# Nanobody replacements against a bacterial RNA-binding S4 domain-containing protein

The target was a bacterial RNA-binding S4 domain-containing protein.

Target sequence: MTSHLFTLTNNNEFITLDTLLKLMRLVGSGGEAHAAIQEGIVLVNGAVELQKRKKVRAGDKVEFNGQHLIEVKA

Starting nanobody, numbered sequentially rather than by an antibody scheme: QLQLVESGGGLVQAGGSMRLSCAASGSVDVYVSGWHRQAPGKQRELVAAITEGGGTADDSVKGRFTISRDNTKNTVYLQMNSLKVEDTAVYYCARLARTSSGWWRYWGQGTQVTVSS

The predicted pose of the binder on its target:
Amino acid sequence: MTSHLFTLTNNNEFITLDTLLKLMRLVGSGGEAHAAIQEGIVLVNGAVELQKRKKVRAGDKVEFNGQHLIEVKA
Amino acid sequence: QLQLVESGGGLVQAGGSMRLSCAASGSVDVYVSGWHRQAPGKQRELVAAITEGGGTADDSVKGRFTISRDNTKNTVYLQMNSLKVEDTAVYYCARLARTSSGWWRYWGQGTQVTVSS
């Protein structure tokens, strides 16, 4: 599993899950992010996340398709 | 390599309960297991999914459907309570698994659930 670090910027307390997947280039569009989330292959902190715009905060870990781990930092 | 067999479907009256089972063979490294459904003329939709971190149900069935697993039998279950006519569909189990050839999504052949009023 490939690990990535994402750092929240501009004093943001969170990033939405769909935006995070797009910014990390794990999907090519917001539509692809939504499809992946709805298919149940995206985990937040070890549990399947189905909310497309789940607020992801510092300390959260996001897994994509069993292949990528994103650690979110402040 | 990975074969999934659904069972437990059938005819049930509205308000009733039913448990679906999905037995698997050949897999050694399962990442996510899930249940999807497809009603006539509709797109297939995720109903519930489970990982080592626990199970999650879609909002449309939350509180009525529960996904669970029995690792000793390599089986995933969908407990469906308070069934509605709208739940009528073919239910498919699915798994995202690692094999010697990489990561693969596997589907069962489906089991019909019919809820009568």

Nothing was measured at the bench; every structure and outcome here is a computed prediction.

## Glycine in place of Ser101

In the binder's CDR3, glycine in place of Ser101 left predicted binding about as it was. Neither the starting design nor the variant could be placed reliably on the target, so there were no contacts to compare. The starting design remained the running best.

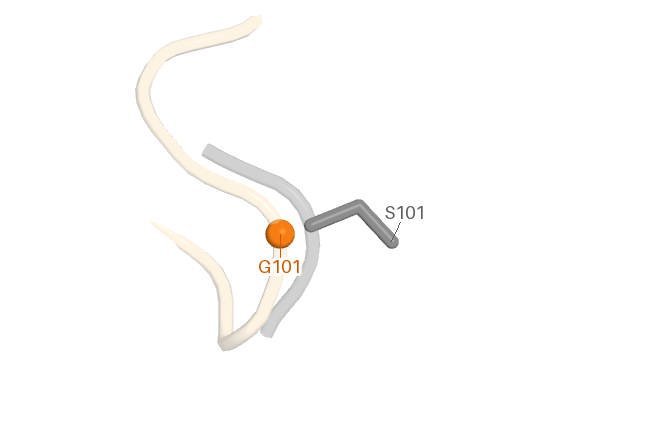
Glycine in place of Ser101, old residue in gray and new in orange, with no target residue (otherwise blue) near enough to draw. Here and below, any dashes link polar atoms that lie close in one sampled model; the text goes by what most predictions agree on, which may be fewer bonds.

## Valine in place of Ala49

With valine in place of Ala49, recognition of the target was expected to deteriorate. This added a branched side chain to CDR2, but the binding mode was uncertain before and after, leaving the loss unexplained.

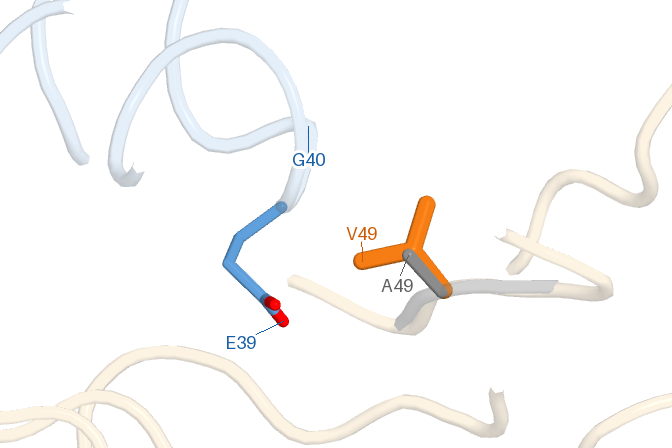
Valine in place of Ala49 near target Glu39 and Gly40, with the old binder superposed on the new pose.

## Valine in place of Arg105

Valine in place of Arg105 was likely detrimental to binding, relative to the running best. CDR3 gave up a long, positively charged side chain. Neither design docked convincingly, so the effect could not be traced to a target residue.

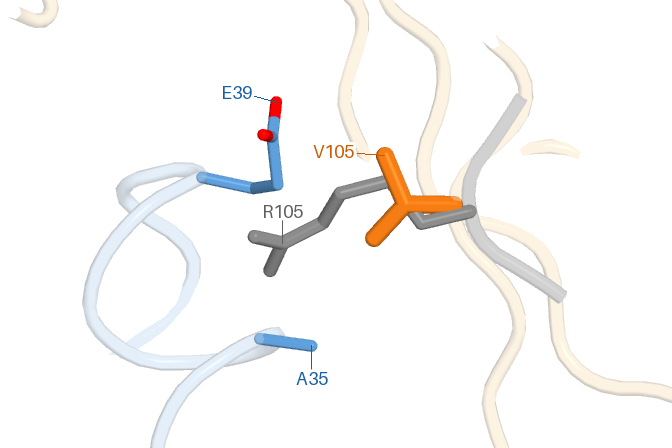
Valine in place of Arg105 near target Ala35 and Glu39, with the old binder superposed on the new pose.

## Asparagine in place of Tyr31

In CDR1, asparagine in place of Tyr31 weakened predicted binding. Trading an aromatic ring for a small polar amide may have removed useful packing surface, although there was still no dependable complex in which to check that.

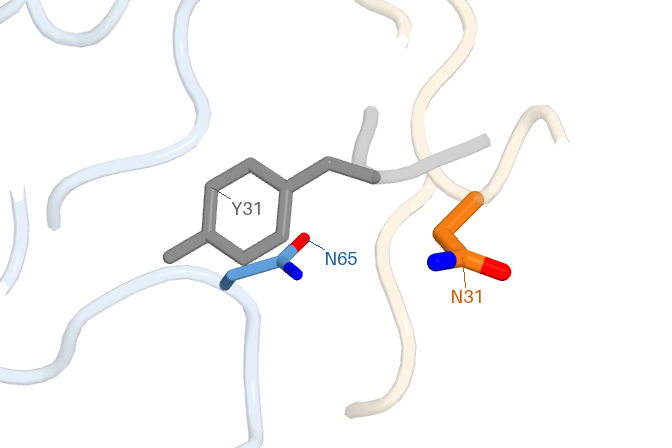
Asparagine in place of Tyr31 near target Asn65, with the old binder superposed on the new pose.

## Phenylalanine in place of Tyr31, asparagine in place of Leu96, glycine in place of Ser101

With phenylalanine in place of Tyr31, asparagine in place of Leu96 and glycine in place of Ser101, recognition was predicted to improve greatly. The nanobody now took up a well-defined position, with Phe31 of CDR1 against target Leu43, a natural pairing of nonpolar side chains. In CDR3, neither Asn96 nor Gly101 made a persistent target contact.

Phe31 was the only one of the three in steady contact, but the other two could have reshaped CDR3, so the gain belonged to the set. This variant became the running best.

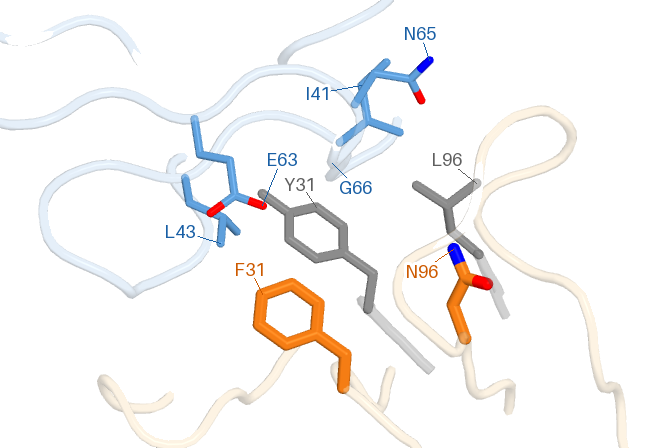
Phenylalanine in place of Tyr31 and asparagine in place of Leu96, with target Ile41, Leu43, Glu63, Asn65 and Gly66.

## Aspartate in place of Gly53, serine in place of Gly54, tyrosine in place of Arg98

Aspartate in place of Gly53, serine in place of Gly54 and tyrosine in place of Arg98 were together likely to be very detrimental to binding. Arg98 in CDR3 had formed a salt bridge with target Glu63, whereas the uncharged tyrosine found no lasting partner. In CDR2, Gly53 had grazed target Gly46 and Ala47, and Asp53 grazed only Gly46; position 54 brushed Ala47 either way. The lost charge pair was a plausible cause, though removing two flexible glycines may also have mattered.

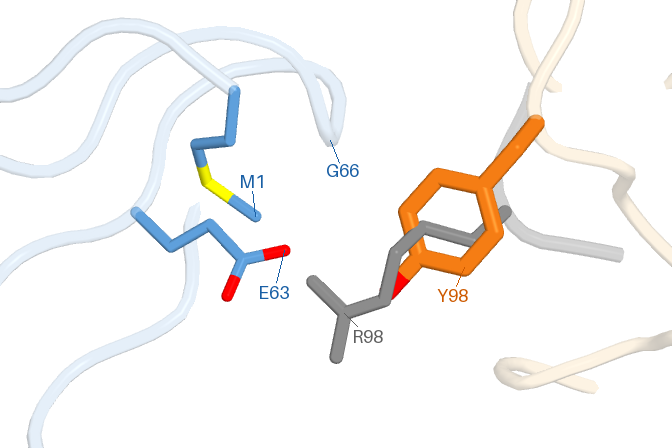
Tyrosine in place of Arg98, with target Met1, Glu63 and Gly66.

## Arginine in place of Asp29

A charge reversal in CDR1, arginine in place of Asp29, weakened modelled binding. Neither side chain engaged the target consistently, so the contacts did not explain the result.

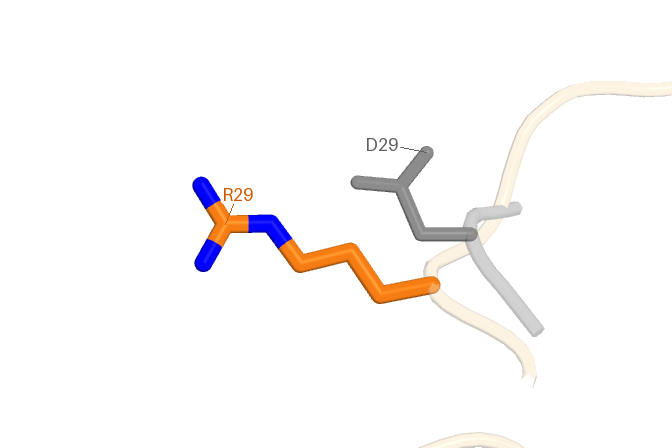
Arginine in place of Asp29, with the old binder superposed on the new pose and no target residue near enough to draw.

## Leucine in place of Thr56

With leucine in place of Thr56, recognition was expected to deteriorate sharply. The CDR2 threonine had rested against target Val48 and Leu50 and hydrogen-bonded to the Val48 backbone. Leucine lost both interactions with Val48 and lay against target Glu49 and Leu50. Although hydrophobic like this patch, it was probably too bulky to sit close to the target loop.

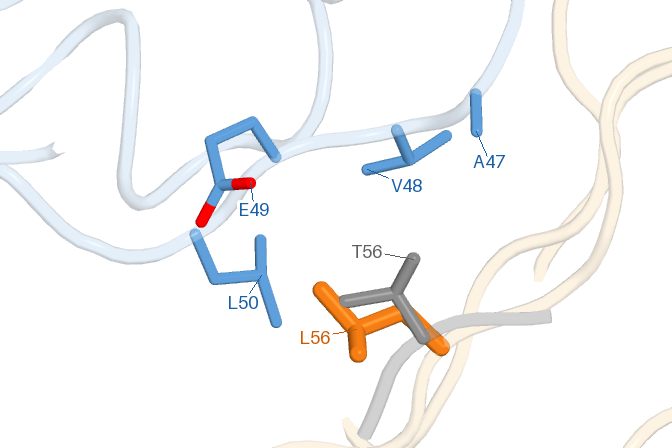
Leucine in place of Thr56, with target Ala47, Val48, Glu49 and Leu50.

## Glutamate in place of Ala49

Glutamate in place of the binder's Ala49 was likely to be highly detrimental to binding. The alanine methyl had sat against target Val48, and with glutamate the complex was no longer well defined. A longer, charged side chain was presumably hard to accommodate at a close, nonpolar contact.

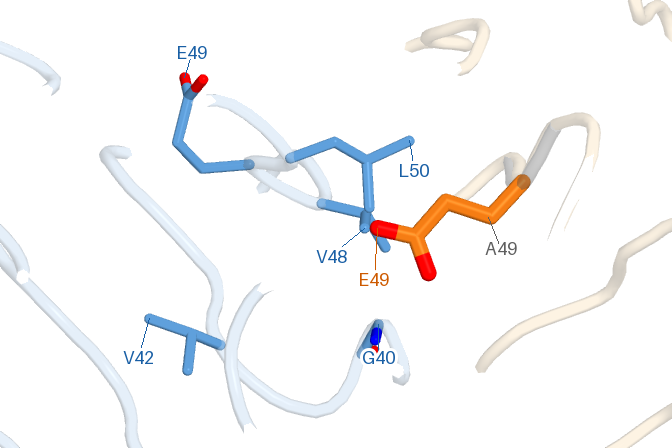
Glutamate in place of Ala49, superposed on the earlier design's pose, with target Gly40, Val42, Val48, Glu49 and Leu50.

## Tryptophan in place of Ala57

Also in CDR2, tryptophan in place of Ala57 greatly weakened predicted binding. Alanine had only skimmed target Leu50, and the tryptophan variant could not be docked with confidence. That light contact apparently did not mean there was room for an indole ring.

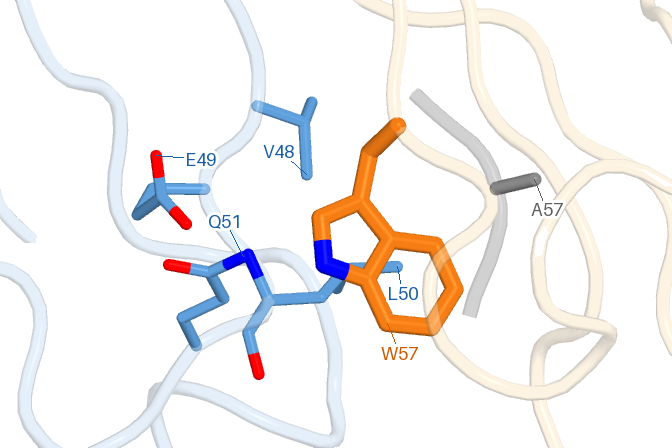
Tryptophan in place of Ala57, superposed on the earlier design's pose, with target Val48, Glu49, Leu50 and Gln51.

## Lysine in place of Arg98

With lysine in place of Arg98, computed recognition deteriorated severely. Lysine kept the positive charge but lost the salt bridge to target Glu63, and merely brushed target Met1. A new hydrogen bond from binder Trp103 to the backbone of target Asn65 did not compensate. Together with the tyrosine variant, this suggested that the site needed arginine's reach and flat guanidinium group, which pairs well with a carboxylate.

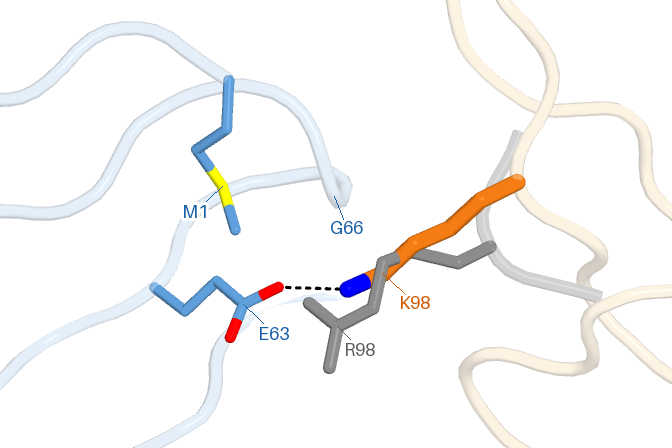
Lysine in place of Arg98, with target Met1, Glu63 and Gly66.

## Alanine in place of Thr56

Alanine in place of Thr56 was likely beneficial for binding, relative to the running best. It gave up threonine's hydrogen bond but stayed against target Val48 and Leu50. Binder Gly54 gained a main-chain hydrogen bond with Val48, and framework Leu46 came against target Glu39, while binder Trp103 lost its packing with target Ile41 and Asn65.

Given the leucine result, size seemed to matter more here than the hydroxyl: a smaller side chain may have let the two backbones meet. Ala56 was carried forward.

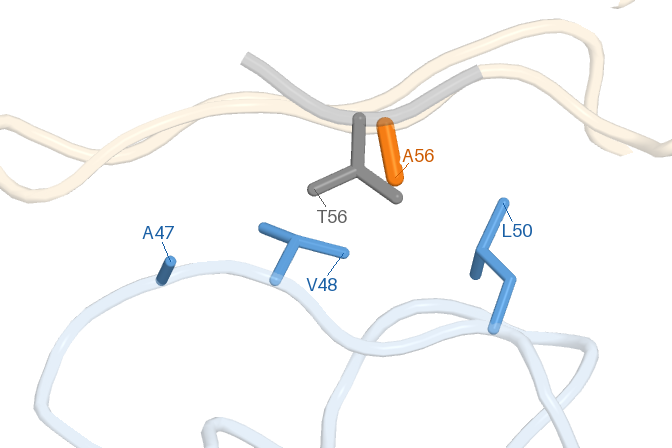
Alanine in place of Thr56, with target Ala47, Val48 and Leu50.

## Serine in place of Phe31, tyrosine in place of Gly53, methionine in place of Ala56

Across CDR1 and CDR2, serine in place of Phe31, tyrosine in place of Gly53 and methionine in place of Ala56 weakened predicted binding. Phe31 had covered target Ile41, Leu43, Glu63, Asn65 and Gly66, and serine held none of them. Tyr53 leaned on target Gly46 and Ala47, which glycine had only grazed. Met56, like leucine before it, traded target Val48 for Glu49 while keeping Leu50.

The nanobody also shifted. Its Val32 and Arg98 gained packing with target Leu43 and Gly66, respectively, and its Trp103 hydrogen-bonded to the backbone of target Gly40. Meanwhile its Leu46 left target Glu39, its Thr51 left Leu43, and its Gly54 lost the bond to Val48. The missing ring and the bulk at position 56 were both suspects, but this variant could not separate them.

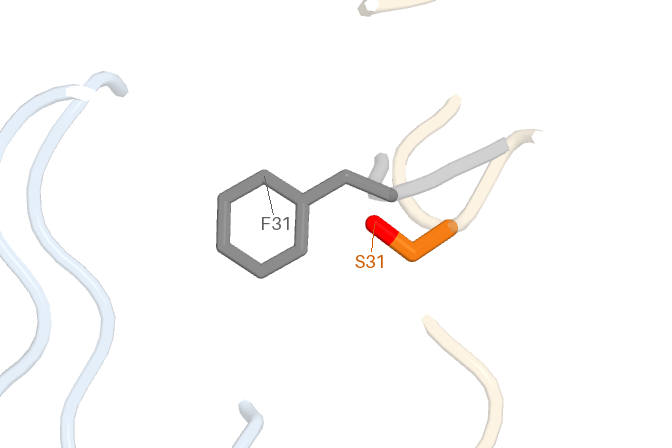
Serine in place of Phe31, with the old binder superposed on the new pose and no target residue near enough to draw.

## Tyrosine in place of Phe31

With tyrosine in place of Phe31, recognition was expected to deteriorate. Tyrosine hydrogen-bonded to target Glu63 and still lay against it and Leu43, but lost Ile41, Asn65 and Gly66. Binder Trp103 returned to target Ile41 and Asn65, and the main-chain bond between binder Gly54 and target Val48 disappeared. Accommodating the hydroxyl may have cost more than its hydrogen bond returned.

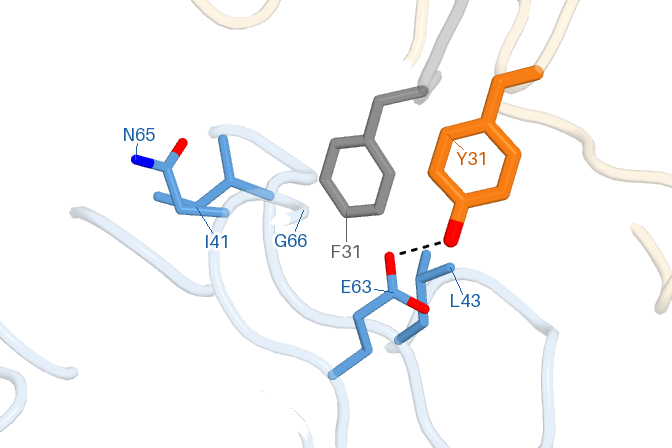
Tyrosine in place of Phe31, with target Ile41, Leu43, Glu63, Asn65 and Gly66.

## Leucine in place of Trp103

Leucine in place of Trp103 was likely beneficial for binding. Neither the tryptophan in the running best nor the new leucine held a stable target contact, so any effect of this smaller CDR3 side chain was presumably indirect. The variant became the running best.

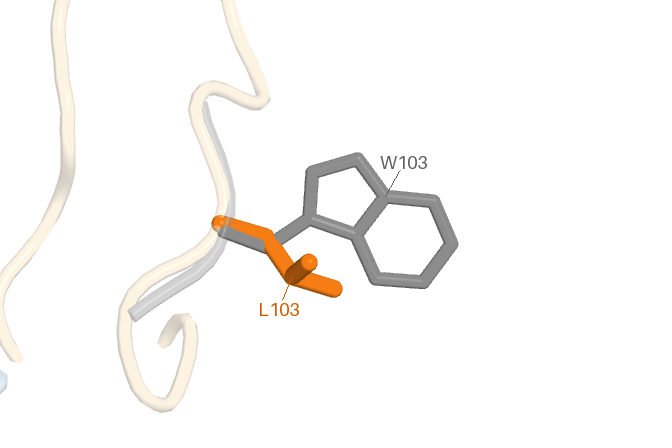
Leucine in place of Trp103, with no target residue near enough to draw.

## Tyrosine in place of Phe31, alongside Leu103

In the binder now carrying Leu103, tyrosine in place of Phe31 left predicted binding essentially unchanged. This time tyrosine kept phenylalanine's whole footprint on target Ile41, Leu43, Glu63, Asn65 and Gly66, and was modelled with backbone hydrogen bonds to all but Leu43. Perhaps it fitted better once Trp103 no longer competed for the same surface. With no clear gain, Phe31 stayed.

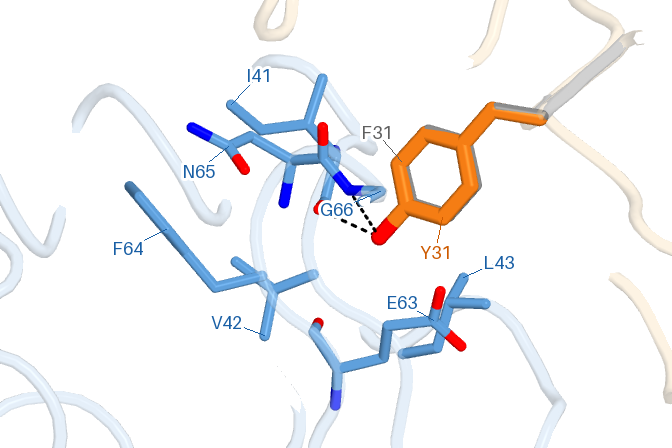
Tyrosine in place of Phe31, with target Ile41 to Leu43 and Glu63 to Gly66.

## The best design and what the target favored

The best design carried Phe31, Ala56, Asn96, Gly101 and Leu103. It was predicted to bind far better than the starting nanobody, through a confidently modelled interface.

Final sequence: QLQLVESGGGLVQAGGSMRLSCAASGSVDVFVSGWHRQAPGKQRELVAAITEGGGAADDSVKGRFTISRDNTKNTVYLQMNSLKVEDTAVYYCARNARTSGGLWRYWGQGTQVTVSS

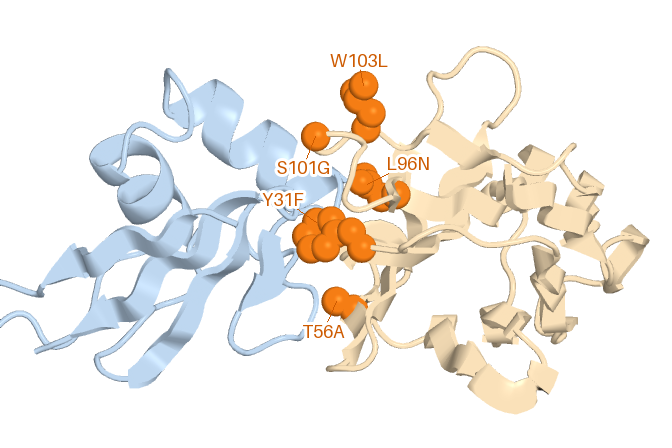
The whole final complex, target in pale blue and binder in pale orange, with side chains that differ from the start as orange spheres.

The predictions favored an aromatic ring at binder position 31, lying over target Ile41, Leu43, Glu63, Asn65 and Gly66. Phenylalanine served with either residue at position 103, whereas tyrosine matched it only alongside Leu103. They also favored arginine at position 98 to pair with target Glu63, and lysine was no substitute.

Along the target loop around Val48 and Leu50, they favored small CDR2 residues: alanine at 49, 56 and 57, with Gly54 bonding backbone to backbone. Other contacts came from binder residues that were never varied, so their preferences remained untested. Thr51 met target Leu43 and the Gly46 backbone, Leu46 and Trp104 engaged target Glu39, and Asp59 hydrogen-bonded to target Gln51.

The replacements to avoid, on these predictions, were those that put a small polar residue at 31, removed the arginine at 98, or pushed bulk or charge from CDR2 toward the target's Val48 and Leu50.